# Mutations in a minibinder against a Maricaulaceae nucleotidyltransferase domain protein

The target is a polymerase beta nucleotidyltransferase domain-containing protein from Maricaulaceae, and the sequence used here may represent one domain of it.

Target sequence: MLAVPTLDEARARLLADAAAFRALGVSAVTLFGSIASGKAHPASDVDAVLETVTDSFGYDALIAVAERLEDLFLRDVDVIHVRSLSPELASEVKATGVRVL

Starting minibinder, 76 residues: SPARRRRKRRLRRHLERLASPAAAMTEEQQDAYLGRAEPFVRELLRLLPQLGMDEEMQEAYRQLKEFFERYERHKQ

Predicted complex (target, then binder):
Amino acid sequence: MLAVPTLDEARARLLADAAAFRALGVSAVTLFGSIASGKAHPASDVDAVLETVTDSFGYDALIAVAERLEDLFLRDVDVIHVRSLSPELASEVKATGVRVL
Amino acid sequence: SPARRRRKRRLRRHLERLASPAAAMTEEQQDAYLGRAEPFVRELLRLLPQLGMDEEMQEAYRQLKEFFERYERHKQ
Repeated sequence: MLAVPTLDEARARLLADAAAFRALGVSAVTLFGSIASGKAHPASDVDAVLETVTDSFGYDALIAVAERLEDLFLRDVDVIHVRSLSPELASEVKATGVRVL
Repeated sequence: SPARRRRKRRLRRHLERLASPAAAMTEEQQDAYLGRAEPFVRELLRLLPQLGMDEEMQEAYRQLKEFFERYERHKQ
């Protein structure tokens, strides 16, 4: 079981790969949930919210971003577009979210 | 394949994250929510029938589709 990176490590890895994420149309990445609040355990998924340059961002692009994040974090990453956030998830992101790109 | 299982798992999560909150909303709240999420809801409803769905996914899909069709009627 691989260790979950710290938020500082996650930010550094994302910034080092920023051009690739921007080429996929990503303008921002915010981590939230257990990794952002320090409550992650080794089996926890990483939760991420994406903002994108255009509204034409589809599920194939979301999946490509998720796969690239999984390569950086060496674990499952759950990705949701900011426009798809329910009010409850938006509140959680506001309460625990940390912008990392 | 492992890649296909991961893709299906992600789409299931997205379906649940749209359908479950929408089911708890009033119709006016649903319309605003689904309008904001429209491109993602439309794409998800197009993709899921292509992948085969278990019973829980089929129920959530049907609910989301009903909510979205209502939203579309109000939009027009």

The site on the target spans a helix bearing Y59, D60, I63 and E70, an acidic stretch around D76 and D78, and a segment running from H81 to P87. The binder's first helix lies against the target helix and the acidic stretch, while its second helix covers target Y59 and R83 to S86.

All structures and outcomes here are computed predictions, and none has been confirmed by experiment. Each step makes a mutation in the template, meaning the best design so far, and is judged against it.

## Step 1: R36Q

R36, in the binder's second helix, rests against target R83 and hydrogen-bonds to the backbone of target R83 and L85. Glutamine comes out ahead in the prediction, and R36Q enters the template.

Q36 preserves these contacts, and binder Y33 now also meets target L85. A likely explanation is that a neutral amide supplies the same hydrogen bonds without placing a positive charge beside target R83.

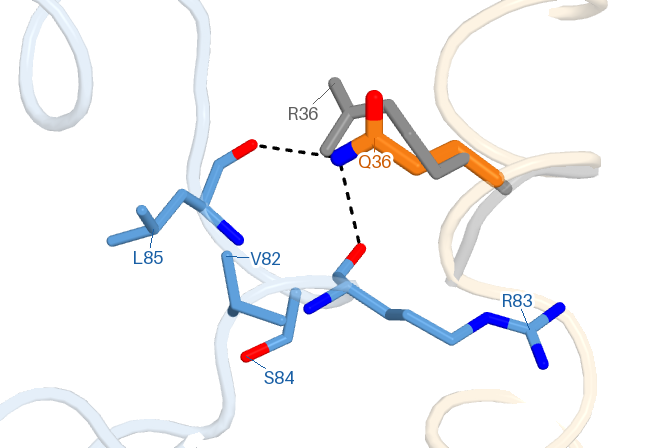
R36Q beside target V82, R83, S84 and L85, with the old side chain in gray, the new one in orange and target residues in blue. Only one of the repeated predictions is pictured each time, with dashes for its possible hydrogen bonds; a bond that most other predictions lack is treated as absent in the text.

## Step 2: L11F

L11, in the binder's first helix, lies against target Y59. Phenylalanine is computed to be about neutral, so the template keeps leucine.

The ring reaches target I63 as well as Y59. There appears to be room for a larger hydrophobic group here, but little to gain from it.

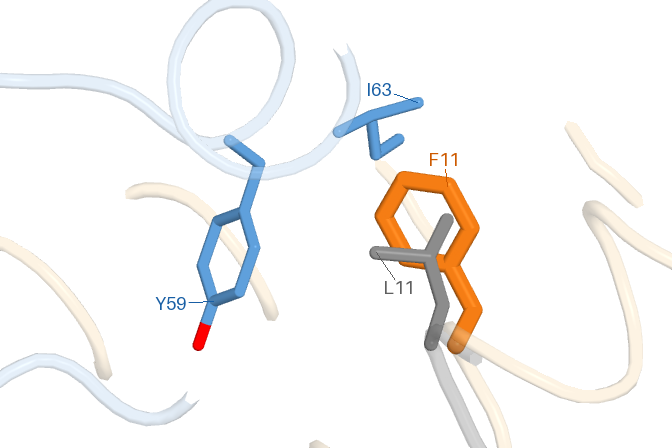
L11F with target Y59 and I63.

## Step 3: E43Y

E43, in the binder's second helix, sits against target G58 and Y59 and hydrogen-bonds to the Y59 backbone. The tyrosine variant comes out far behind in the prediction and is dropped.

It cannot be placed reliably on the target, so its contacts are unknown. The carboxylate probably accepts a hydrogen bond at the start of the target helix, in a geometry that a bulky phenol cannot reproduce.

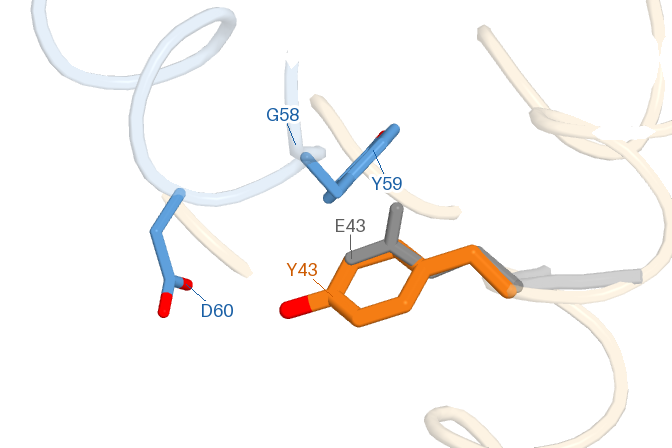
E43Y near target G58, Y59 and D60.

## Step 4: F40E

F40, in the binder's second helix, nestles among target F57, Y59, L62, H81 and R83. Replacing it with glutamate is computed to be unfavorable, and F40 stays.

E40 forms a salt bridge with target R83 and touches S84, but gives up F57 and L62. Binder H14 gains contact with target L62, and binder R17 pairs with target D47. These additions apparently do not compensate for removing an aromatic ring from a partly hydrophobic pocket.

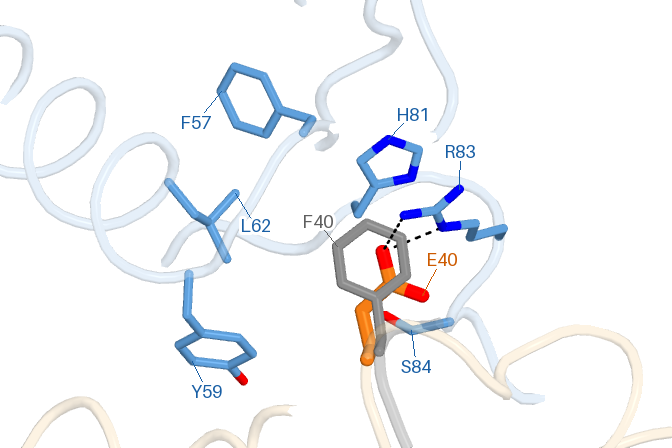
F40E among target F57, Y59, L62, H81, R83 and S84.

## Step 5: A37V

A37, in the binder's second helix, makes contact with target S84. The prediction puts valine far behind, and alanine is retained.

No dependable binding arrangement emerges for the variant. The helix may approach the target too closely here to admit a branched side chain, and valine is also a poorer helix former.

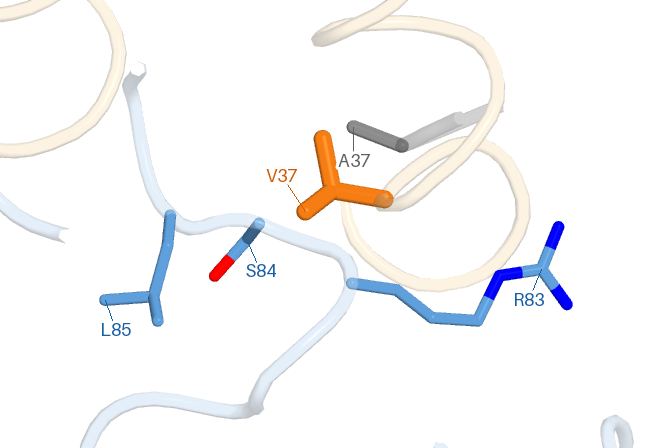
A37V laid onto the template's pose, beside target R83, S84 and L85.

## Step 6: Q36W

Binder Q36 lies against target R83 and hydrogen-bonds to the backbone of R83 and L85. Tryptophan is computed to be strongly unfavorable and is not carried forward.

W36 holds on to target R83 but loses the bond to L85. Binder Y33 loses its hydrogen bond to target S84 and its contact with L85, while binder L18 parts from target S84. The large indole seems to disturb the fit along this whole segment.

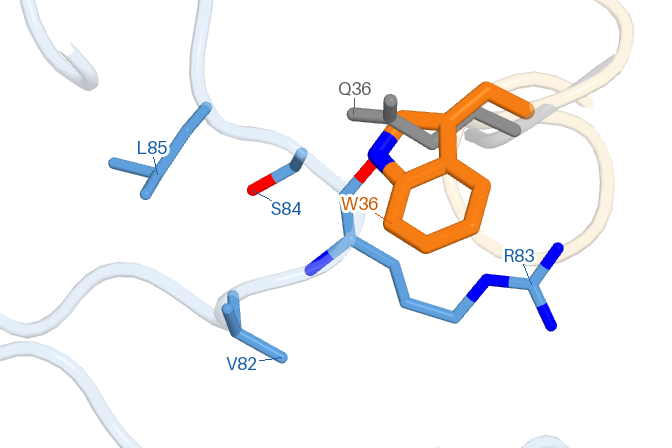
Q36W with target V82, R83, S84 and L85.

## Step 7: R7M

R7, in the binder's first helix, forms a salt bridge with target D60 and leans on I63. With methionine, the design comes out far behind in the prediction, so R7 remains.

The modelled complex is too uncertain to assign contacts. Methionine could mimic the nonpolar stem of arginine but not its charge, which suggests that the pairing with target D60 matters.

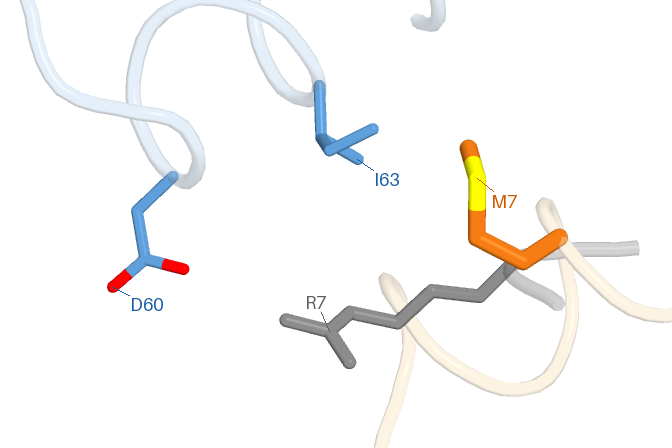
R7M beside target D60 and I63.

## Step 8: L47H

L47, in the binder's second helix, helps cover target Y59. Histidine comes out behind in the prediction and is set aside.

H47 leaves target Y59 and only grazes D60. Binder R10 picks up target A66, but binder L18, Y33 and F40 lose contact with target S84, L85 and L62, respectively. A polar ring is probably a poorer cover for the tyrosine than leucine is.

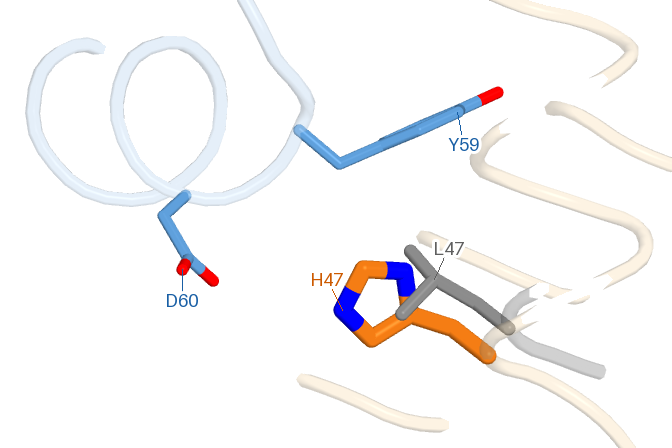
L47H near target Y59 and D60.

## Step 9: Q36K

Binder Q36 links the backbone of target R83 and L85 through hydrogen bonds. The mutation to lysine is computed to be highly unfavorable, leaving the template unchanged.

K36 still touches target R83 and bonds to it through its own main chain, but the side-chain hydrogen bonds vanish. Binder Y33 also loses its links to target S84 and L85. Lysine likely lacks the amide's bonding geometry, and it brings positive charge close to target R83.

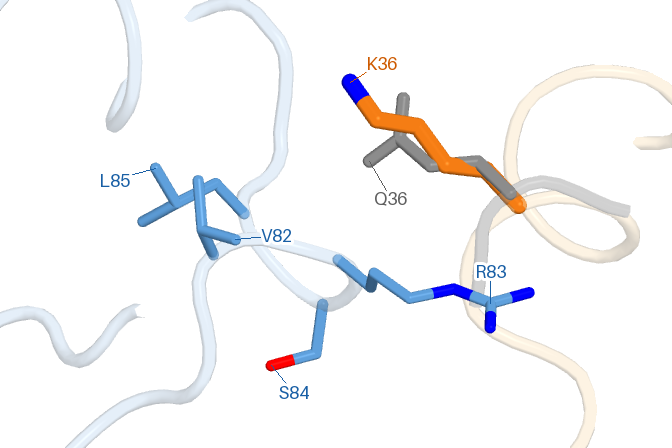
Q36K alongside target V82, R83, S84 and L85.

## Step 10: R13E

R13, in the binder's first helix, makes a salt bridge with target D78. The charge reversal comes out far behind in the prediction and is discarded.

The variant has no trustworthy placement on the target. Repulsion is a plausible cause, since glutamate would face the acidic cluster of target D45, D76 and D78.

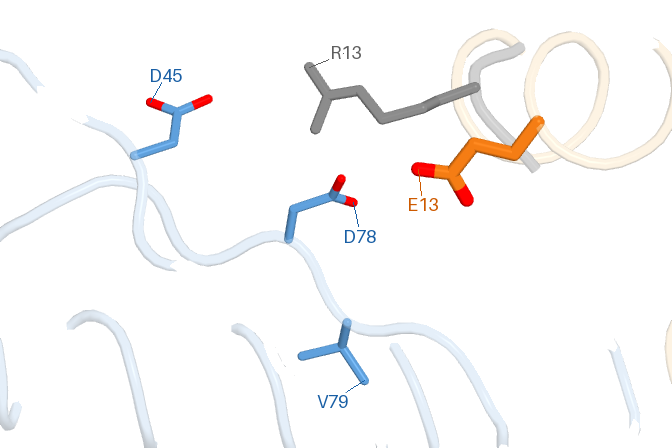
R13E laid onto the template's pose, with target D45, D78 and V79.

## Step 11: E43L

Binder E43 contacts target G58 and Y59, with a hydrogen bond to the backbone of the latter. Leucine is computed to be strongly unfavorable, and the template keeps glutamate.

As with tyrosine, the binder's position is left uncertain. Leucine offers nonpolar surface but no side-chain hydrogen bond, supporting the inference that this position needs a well-placed acceptor.

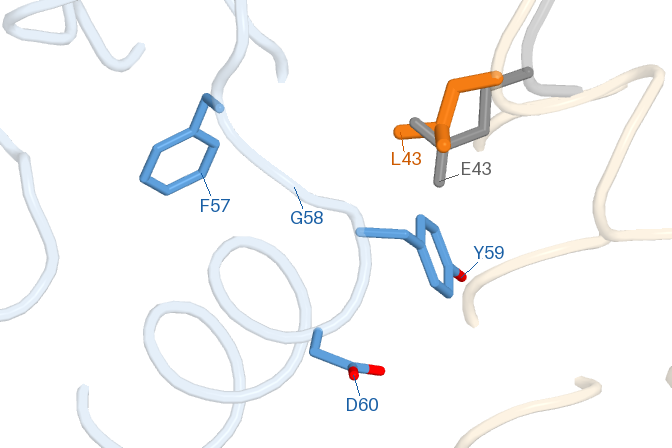
E43L beside target F57, G58, Y59 and D60.

## Step 12: R10S

R10, in the binder's first helix, touches target I63, pairs with E70 and hydrogen-bonds to the backbone of V77. Serine comes out about level in the prediction, so the template does not change.

S10 retains only the contact with target I63, while binder R6 comes to rest on target E67. The polar contacts of R10 thus seem to bring little net benefit.

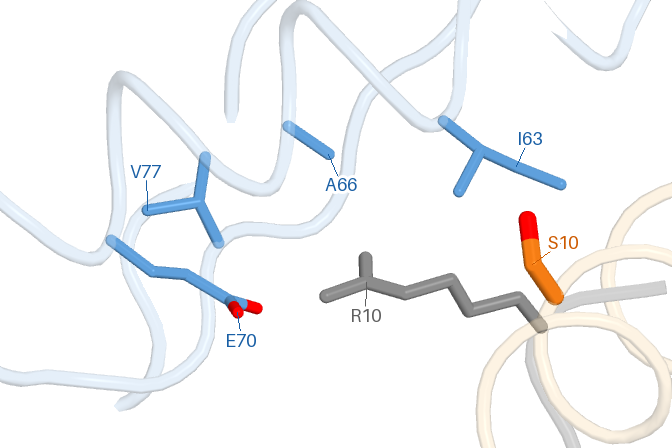
R10S with target I63, A66, E70 and V77.

## Step 13: R10V

Valine replaces the same binder arginine, which reaches target I63, E70 and V77. This mutation is computed to be favorable, and R10V joins R36Q in the template.

V10 sits against target I63. Binder R9 takes over the salt bridge to target E70, binder R6 meets target E67, and binder H14 hydrogen-bonds to target Y59. Binder L18 and F40 lose contact with target S84 and L62, respectively. Since serine gives no gain, the benefit probably comes from a hydrophobic match to the isoleucine more than from removing arginine.

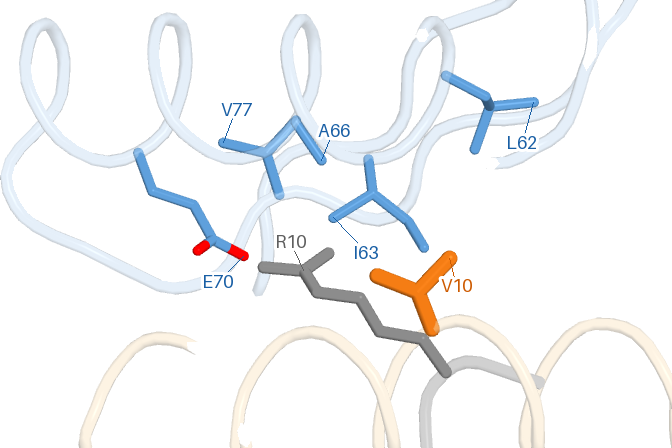
R10V among target L62, I63, A66, E70 and V77.

## Step 14: Q36V

In this template, binder Q36 still rests on target R83 and bonds to the backbone of R83 and L85. Valine comes out behind in the prediction and is not adopted.

V36 keeps the main-chain hydrogen bond and the contact with target R83, but its side chain cannot hydrogen-bond. Neighboring contacts survive, so the missing amide is the likely cause.

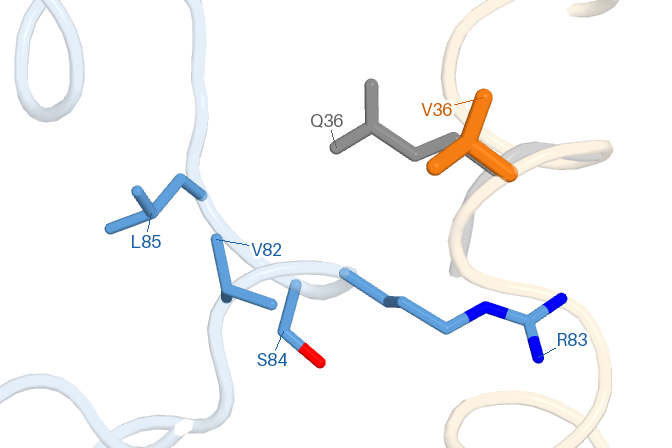
Q36V near target V82, R83, S84 and L85.

## Step 15: L18Y

L18, in the binder's first helix, makes only glancing contact with target Y59 and S84. The prediction puts tyrosine ahead, and L18Y is added to the template.

Y18 lies against target S84 and hydrogen-bonds to it. Binder Y33 and F40 gain packing with target S84 and G58, respectively, although binder P21 leaves target S86. The longer side chain appears to span a gap and bring a hydroxyl to a polar partner.

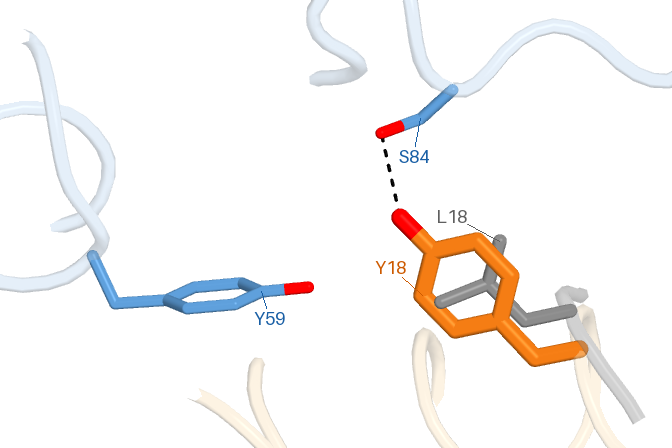
L18Y with target Y59 and S84.

## Step 16: F40Y

Binder F40 is now surrounded by target F57, G58, Y59, H81 and R83. Adding a hydroxyl to its ring is computed to be unfavorable, so phenylalanine is kept.

Y40 hydrogen-bonds to target H81 and the F57 backbone but no longer touches G58, and binder Y33 loses its packing with target S84. The new bonds may not repay the cost of burying a polar group and adjusting the fit.

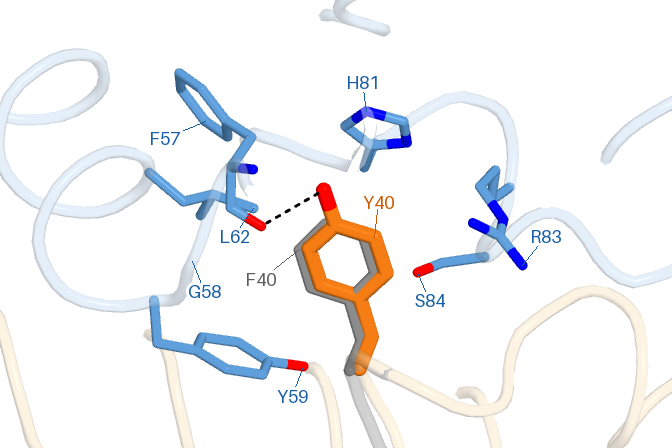
F40Y among target F57, G58, Y59, L62, H81, R83 and S84.

## Step 17: Y18T

Binder Y18 both touches and hydrogen-bonds to target S84. The threonine variant comes out behind in the prediction, and Y18 stays.

T18 has no persistent contact with the target, and the packing that binder Y33 and F40 gained with Y18 disappears. Binder P21 returns to target S86, and binder R17 pairs with target D47. A hydroxyl seems useful here only on a side chain long enough to reach the target.

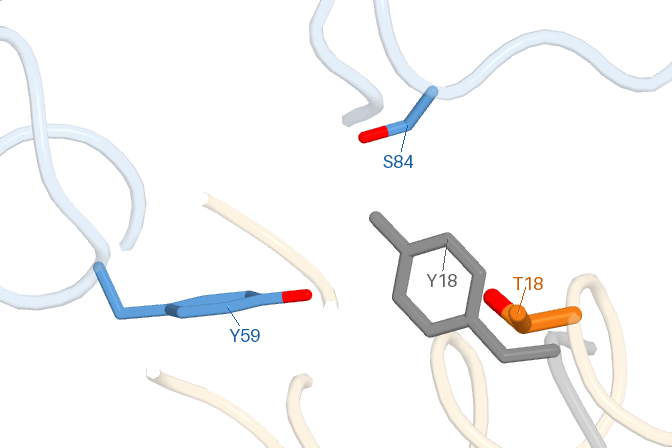
Y18T near target Y59 and S84.

## Step 18: A37Y

Binder A37 only brushes target R83 and S84 in the current template. Tyrosine is computed to be highly unfavorable and is rejected.

Y37 lies on target S84 and bonds to the L85 backbone, and binder R6 and L11 gain contacts on the target helix. However, binder Y18 loses its hold on target S84, and binder H14 leaves target L62. Taken with A37V, this suggests that larger side chains crowd the interface here.

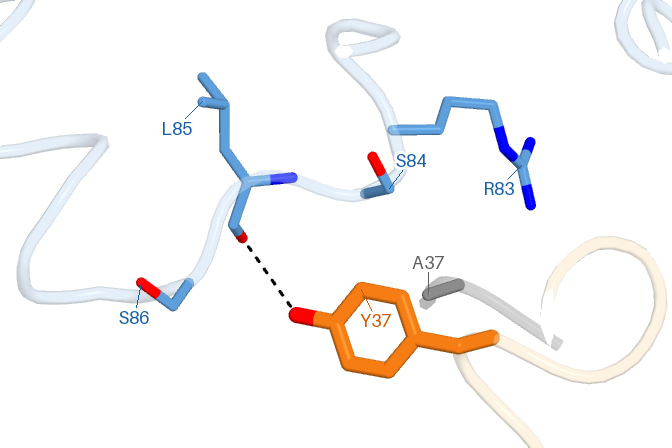
A37Y beside target R83, S84, L85 and S86.

## R10V+L18Y+R36Q

The best design overall is R10V+L18Y+R36Q. It comes out far ahead of the starting design in the prediction, and its interface is modelled with confidence.

Final sequence: SPARRRRKRVLRRHLERYASPAAAMTEEQQDAYLGQAEPFVRELLRLLPQLGMDEEMQEAYRQLKEFFERYERHKQ

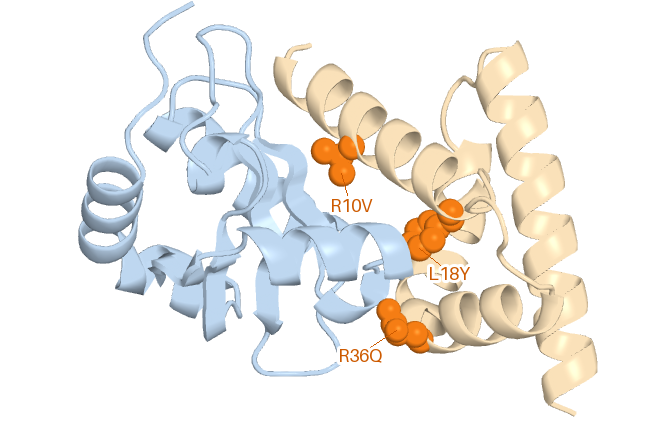
The whole final complex, with the target in pale blue, the binder in pale orange and the side chains of R10V+L18Y+R36Q as orange spheres.

## What the target wants from a binder

The predictions favor a hydrophobic center around target Y59, formed by binder L11, F40, L44 and L47, with binder V10 against target I63. Position 11 tolerates phenylalanine, whereas the more polar replacements tried at 40 and 47 are unfavorable. Binder H14 and L44 also contact target Y59, though neither is tested by mutation.

Along the first helix, the favored design sets arginines opposite acids: binder R7 with target D60, and binder R13 with target D76 and D78. Elsewhere the predictions reward well-placed hydrogen bonds, from binder E43 to the target Y59 backbone, from binder Q36 to the target R83 and L85 backbone, and from binder Y18 to target S84.

On the computed evidence, a binder should avoid losing the positive charge at 7, reversing it at 13, shortening the tyrosine at 18, replacing the amide at 36 or the carboxylate at 43, and enlarging the alanine at 37. Added polar contacts at 37 and 40 do not outweigh the predicted preference for a small residue at the first and a nonpolar ring at the second.